# Mutating a minibinder against Bacillus CheW

The surface this binder covers on CheW, a chemotaxis protein from Bacillus, is built from strands, short helices and a long stretch of loop. Leucine, isoleucine, valine and aromatic side chains make much of it hydrophobic, with polar and charged groups scattered around them.

The target sequence: MDKVVVFQTQNEEYGIPIQFVVSIEKLQPLTAVPNMPDYMNGVTTVRGEITPILDTNQILYDKKTEQTDQTRMIILHSADMTYGLIVDDAKEIINVPDSSIQQLNSIAALQNSFIMGVANLEGRLLTLIDPTKLINSLEGMTEVKLQLN

The starting design, a minibinder of 92 residues: YSVEEIDRQFEEALADLREEYEASAGDPHKQRALQEAIEQLEKLRRNFLRSPDDKEKLISLVEVLIEKISRLPYPNRRLLLQVLQIFARMIQ

The two are predicted to dock like this:
């Protein structure tokens, strides 16, 4: 794995491979959409595309994000879809050597999981997220995709 | 990571599972699945405290635990993340 964008949610570190990342932005006012799932904060326009913005804290921890000056939106393109994740902080892009990653392929229950692996980087634990599997795992997201097309 | 720090992570995961177990009163199927996950997490914890260096045994127990978590009838992302973080800390 080459470069990874590092973000924080609930004092744990996560990584997304940089090839999925379009941009990292400060929070913007969002437009509400009827019947949106509880993990969705609304939409904004990114590069002319109406883009759903999701709360990572809600997705992973069933808690809404407490907005601070460090709160960011990570804009992702994956599974022929652009979407954003609100995270507590996103300050770093780092190299993650393959040797630092604990492989999880032997665990059959994880083959379809949004977790790519866990990297140990000199005492930092970084959980690596597959944004394609993440968006595809979310209940209600298929209906949002149809509504926004 | 110290044994003490990892054991605290076990306690946090167990507390979350037990809370969900209590909240699922009236749903016997969900409660049974949660009880199986609790028992497997307790087994993993006991084996870790007894033999923290027996990586092969701990890996096999984590595999069973993750399989039971994947069968829970509700979204289990928080629990899965907690278990994977415990696992990564145990085996480094």

The binder makes most of its contacts through helix 4. Its L80, L81, L84, F87 and A88 lie against hydrophobic target residues, including L60, L104, I115, V118 and L125, and its R89 forms a salt bridge with target E12. Helix 3 meets the target around I107 and L110.

Every structure here is predicted, and every binding outcome is inferred from those models rather than measured. Each mutant is compared with the parent sequence, meaning the best design up to that point.

Mutant 1. F to W at position 87 is predicted to stabilize the complex. On helix 4, the phenylalanine rests against target L104, while the tryptophan also reaches target Q102 and V118. The larger ring probably helps by covering more of the surface, even though binder Q92 loses its hydrogen bond to target N120. W87 is carried forward.

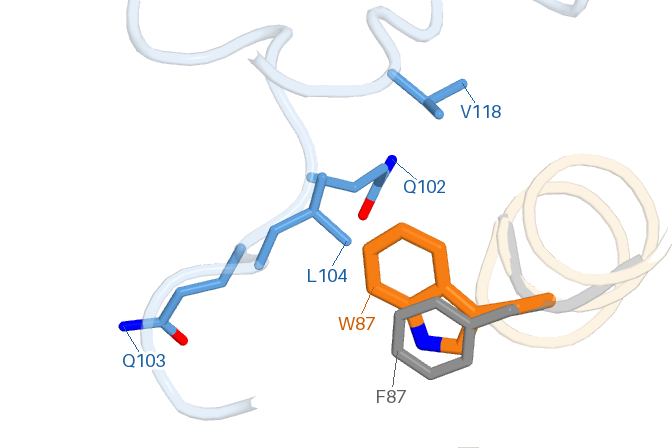
F to W at position 87 beside target Q102, Q103, L104 and V118, with the old side chain in gray, the new one in orange and target residues in blue. Only one of the repeated predictions is pictured each time, with dashes for its possible hydrogen bonds; some don't hold up in repeat predictions, and the text doesn't count them.

Mutant 2. With L to Y at position 84, predicted binding is improved. The tyrosine, a turn away from W87 on helix 4, keeps the leucine's contacts with target L104 and I115 and adds V118. Helix 3 contacts change too, as binder V62 and I66 meet target L104 and binder E63 loses its hydrogen bond to target S106. An aromatic ring seems to fill this hydrophobic site more fully, and Y84 joins the parent sequence.

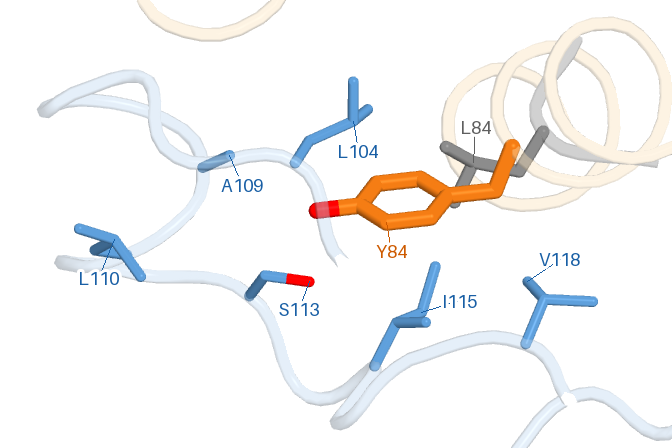
L to Y at position 84, with target residues including L104, I115 and V118.

Mutant 3. W to Y at position 87, together with R to H at position 89, is predicted to destabilize the complex severely. The tyrosine keeps target Q102 and L104 but gives up Q103 and V118, which the tryptophan touches in the current parent sequence. The histidine still lies against target L125, but the salt bridge to target E12 is gone. Either loss could matter, and this mutant cannot separate them. Neither mutation is kept.

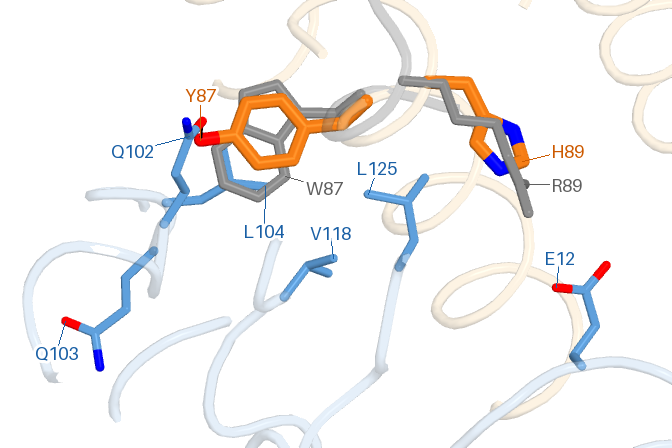
W to Y at position 87 and R to H at position 89, with target residues including E12, Q102, L104 and L125.

Mutant 4. L to N at position 81 leaves predicted binding about the same. This helix 4 leucine sits among target Y14, L60, F114 and I115. Asparagine gives up much of that packing but hydrogen bonds to target Y14 and the backbone of L60, which may make up the difference. The parent sequence keeps its leucine.

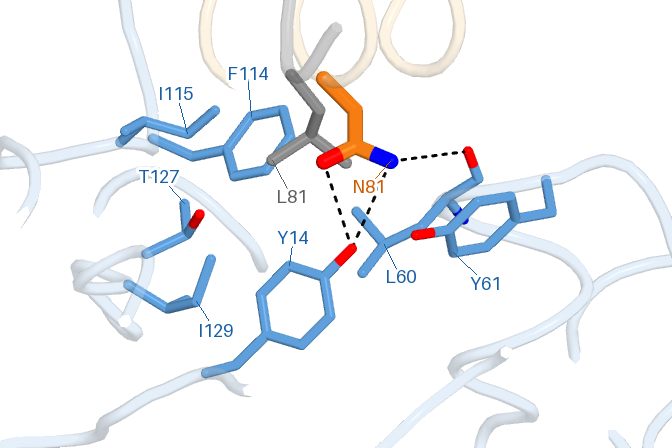
L to N at position 81, among target residues including Y14, L60, F114 and I115.

Mutant 5. After R to E at position 89, predicted binding is sharply reduced. Arginine pairs with target E12 and lies along target L125, whereas glutamate only grazes L125. Nearby, binder Q85 loses its contacts with target E12 and T127. The likely cause is that a salt bridge gives way to like charges, which fits the loss of the same bridge in mutant 3. R89 stays.

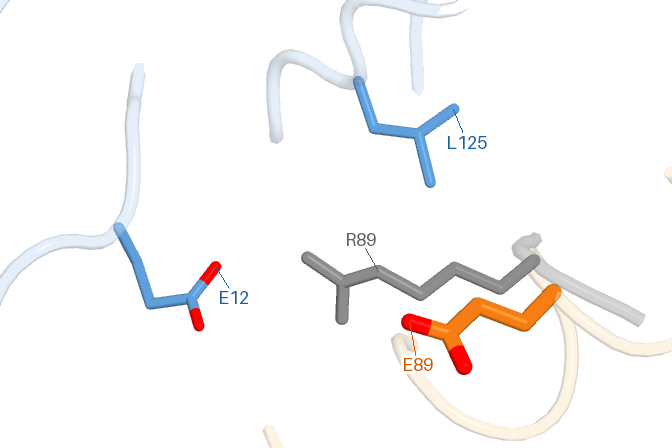
R to E at position 89, next to target E12 and L125.

Mutant 6. L to Y at position 81 is predicted to destabilize the complex greatly. The leucine nestles against target Y14, L60, F114 and I115, but the mutant cannot be placed reliably on the target, so there are no new contacts to interpret. The ring may simply be too bulky for this pocket. The mutation is dropped.

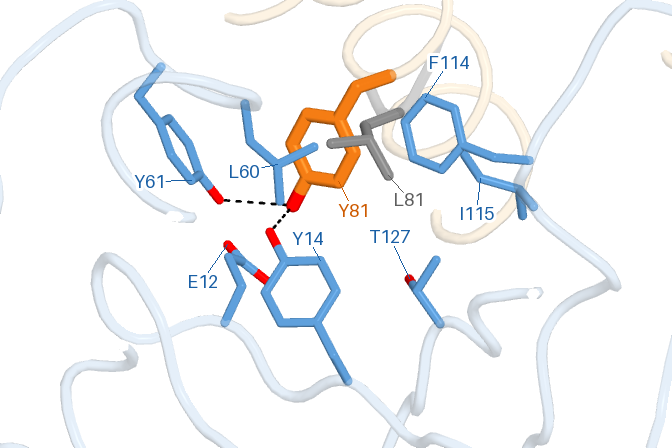
L to Y at position 81, with target residues including Y14, L60, Y61 and F114.

Mutant 7. Predicted binding is much reduced by A to D at position 88. The alanine's methyl group faces target V118 and L125 from helix 4. With aspartate, the modelled arrangement is too uncertain to describe. Pressing a larger, charged group against those hydrophobic side chains would plausibly crowd them and strip the charge of its water. The parent sequence is unchanged.

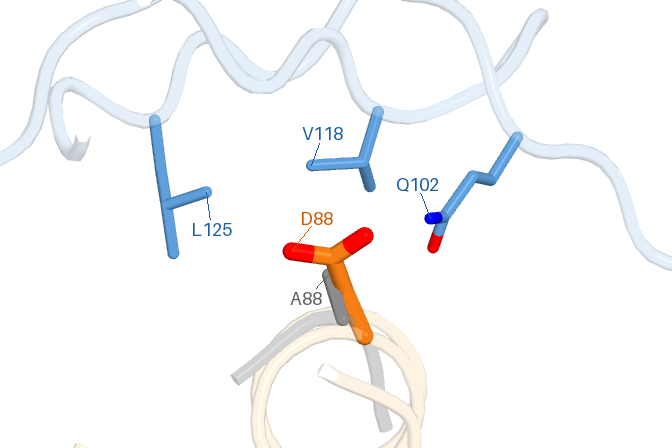
A to D at position 88, facing target Q102, V118 and L125.

Mutant 8. I to T at position 59 and S to N at position 70 are together predicted to stabilize the complex. Both lie on binder helix 3. The isoleucine has no consistent target contact, and the threonine only brushes target L104. The serine hardly reaches target A108, while the asparagine hydrogen bonds to that residue's backbone and to target Q111 and N112. These bonds offer a possible explanation, but neither mutation is tested alone. Both are carried forward.

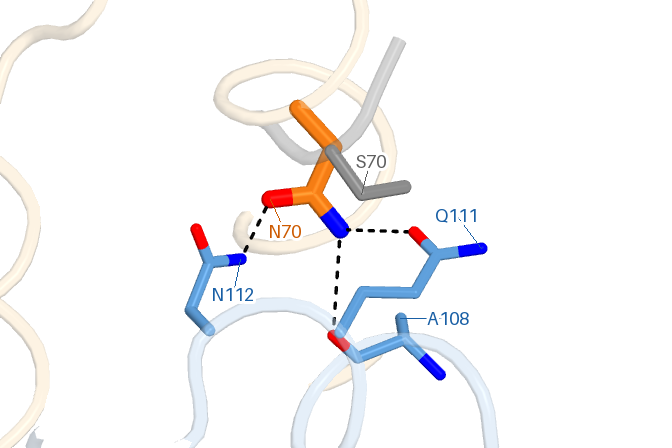
S to N at position 70, near target A108, Q111 and N112.

Mutant 9. When R to L at position 78 is combined with L to S at position 81, predicted binding is greatly reduced. Binder L78 still touches target Y61 but lacks the arginine's backbone hydrogen bond with target L60. At position 81, packing against target Y14, L60 and I115 gives way to glancing contacts. This part of helix 4 probably loses too much grip, though each mutation's share is unknown. Both are discarded.

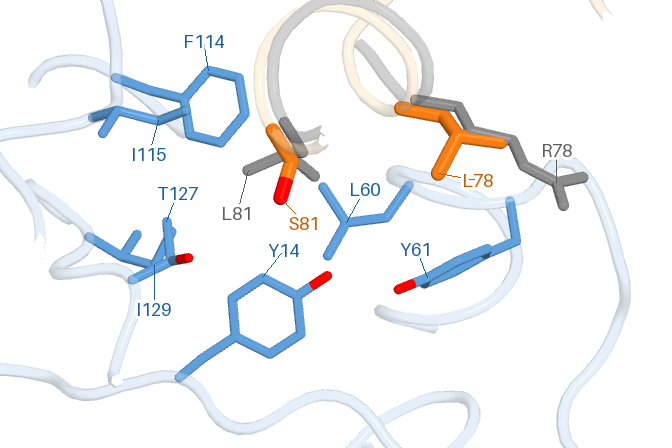
R to L at position 78 and L to S at position 81, with target residues including Y14, L60, Y61 and I115.

Mutant 10. L to I at position 81 makes little difference to predicted binding. Isoleucine keeps target Y14 and L60 and trades I115 for F114. A hydrophobic side chain of the same size appears to do much the same job despite its different branching. L81 remains in the parent sequence.

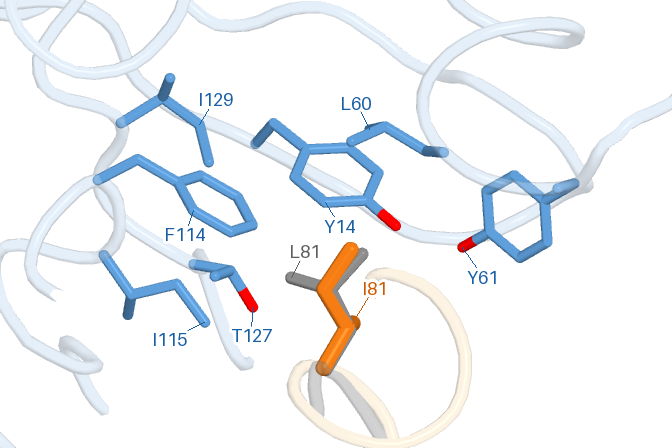
L to I at position 81, among target residues including Y14, L60, F114 and I115.

Mutant 11. With I to N at position 91, predicted binding is essentially unchanged. At the end of helix 4, the isoleucine leans on target Q102, and the mutant replaces this with a backbone hydrogen bond to the same residue. Hydrophobic packing against this polar partner seems dispensable. The mutation is not kept.

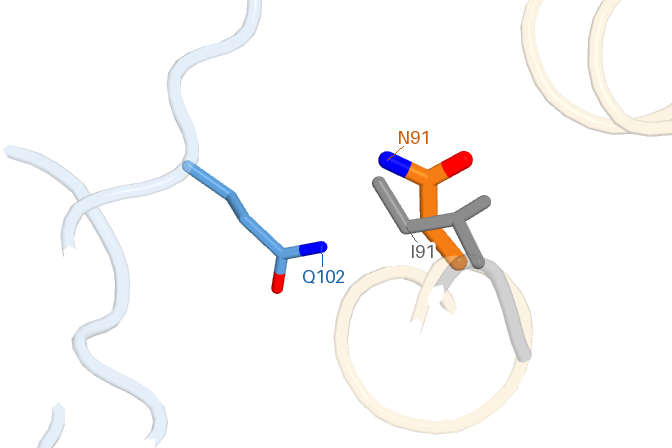
I to N at position 91, beside target Q102.

Mutant 12. R to Y at position 77 is predicted to destabilize the complex. Early in helix 4, the arginine lies against target I59, L60 and F114 and hydrogen bonds to the backbone of target S137. Tyrosine retains all of this and adds contacts with target S137 and L138, so the contacts do not explain the result. R77 stays.

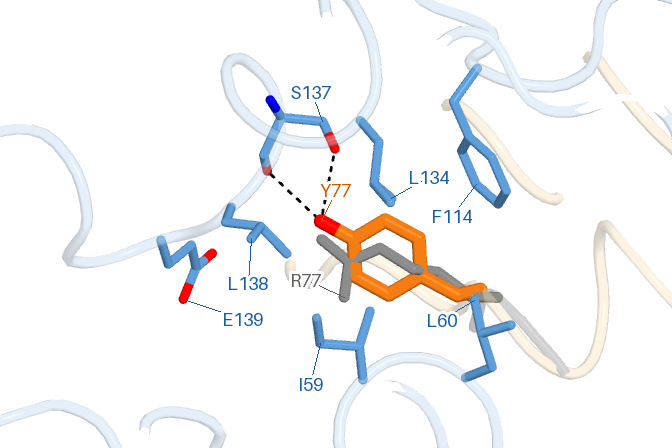
R to Y at position 77, with target residues including I59, L60, F114, S137 and L138.

Mutant 13. Predicted binding holds roughly steady with I to Q at position 66. This helix 3 residue switches from target A108 to A109. Elsewhere, binder Y84 gains a hydrogen bond to the backbone of target L104, while binder L80 loses touch with target I115. The small changes may offset one another, and the parent sequence retains I66.

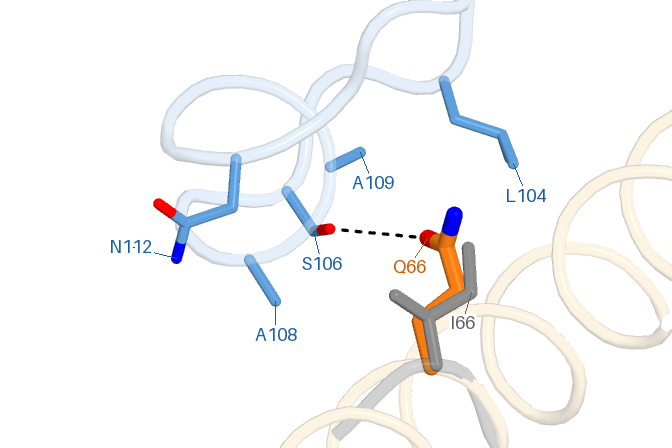
I to Q at position 66, near target residues including L104, A108 and A109.

Mutant 14. W to F at position 87 restores the starting residue, and predicted binding is reduced. Phenylalanine touches target Q102 and L104 but misses Q103, and binder Q85 loses contact with target L125. As in mutant 1, the broader tryptophan ring seems to suit this stretch of target loop better. W87 is retained.

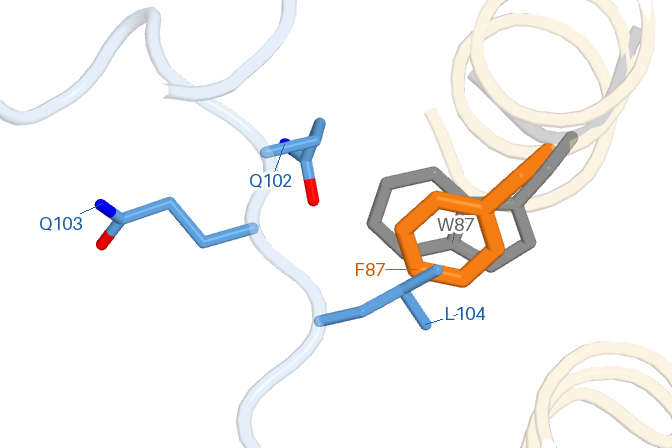
W to F at position 87, against target Q102, Q103 and L104.

Mutant 15. L to V at position 81, paired with Q to N at position 92, leaves predicted binding largely unchanged. Valine touches target Y14 and F114 but loses L60 and I115. At the binder's C terminus, asparagine keeps the glutamine's hydrogen bond to target N120 and also bonds to target Q102. The mutations may each be neutral or may cancel out, and neither is carried forward.

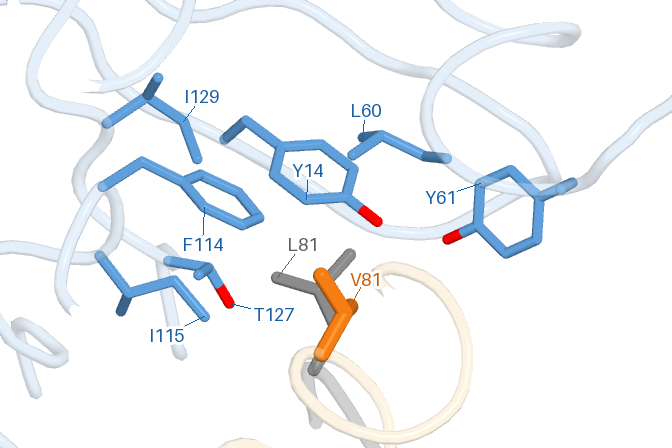
L to V at position 81, with target residues including Y14, L60, F114 and I115.

Mutant 16. A to G at position 88 is predicted to stabilize the complex. The alanine's contact with target V118 gives way to a backbone hydrogen bond with target N120. Binder W87 now reaches target V118, and binder Q85 hydrogen bonds to target Y14. Glycine usually costs a helix some stability, but here it may let helix 4 settle closer, which also fits the poor result for the larger aspartate. G88 is kept.

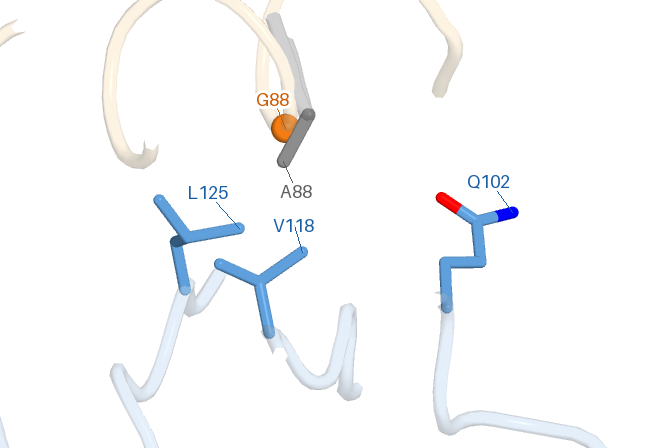
A to G at position 88, facing target Q102, V118 and L125.

Mutant 16 is the best design of the series. It carries T59, N70, Y84, W87 and G88, its interface is modelled with confidence, and its predicted binding is greatly improved over the starting design.

The final sequence: YSVEEIDRQFEEALADLREEYEASAGDPHKQRALQEAIEQLEKLRRNFLRSPDDKEKLTSLVEVLIEKINRLPYPNRRLLLQVYQIWGRMIQ

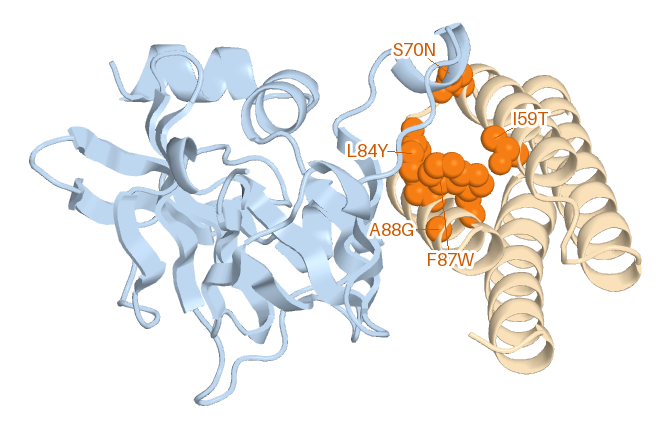
The whole final complex, with the target in pale blue, the binder in pale orange and the side chains that differ from the start as orange spheres.

So what does CheW want from a binder? The predictions favor an interface carried by helix 4, with large aromatic side chains over target L104 and V118: tyrosine at binder position 84 and tryptophan at 87. Beside them, they favor very little bulk at 88, where glycine ranks above alanine. They also favor arginine at 89 to pair with target E12, and arginine over tyrosine at 77.

Binder position 81, facing target Y14 and L60, is best kept moderate in size. Leucine, isoleucine and asparagine fare alike, as does valine alongside N92. On helix 3, T59 and N70 are favored as a pair, with N70 bonding to the backbone of target A108. Binder positions 66 and 91 accept polar replacements with little predicted effect.

The predictions argue against an acidic residue at binder position 88 or 89 and a bulky ring at 81. They also disfavor Y87 combined with H89, and L78 combined with S81.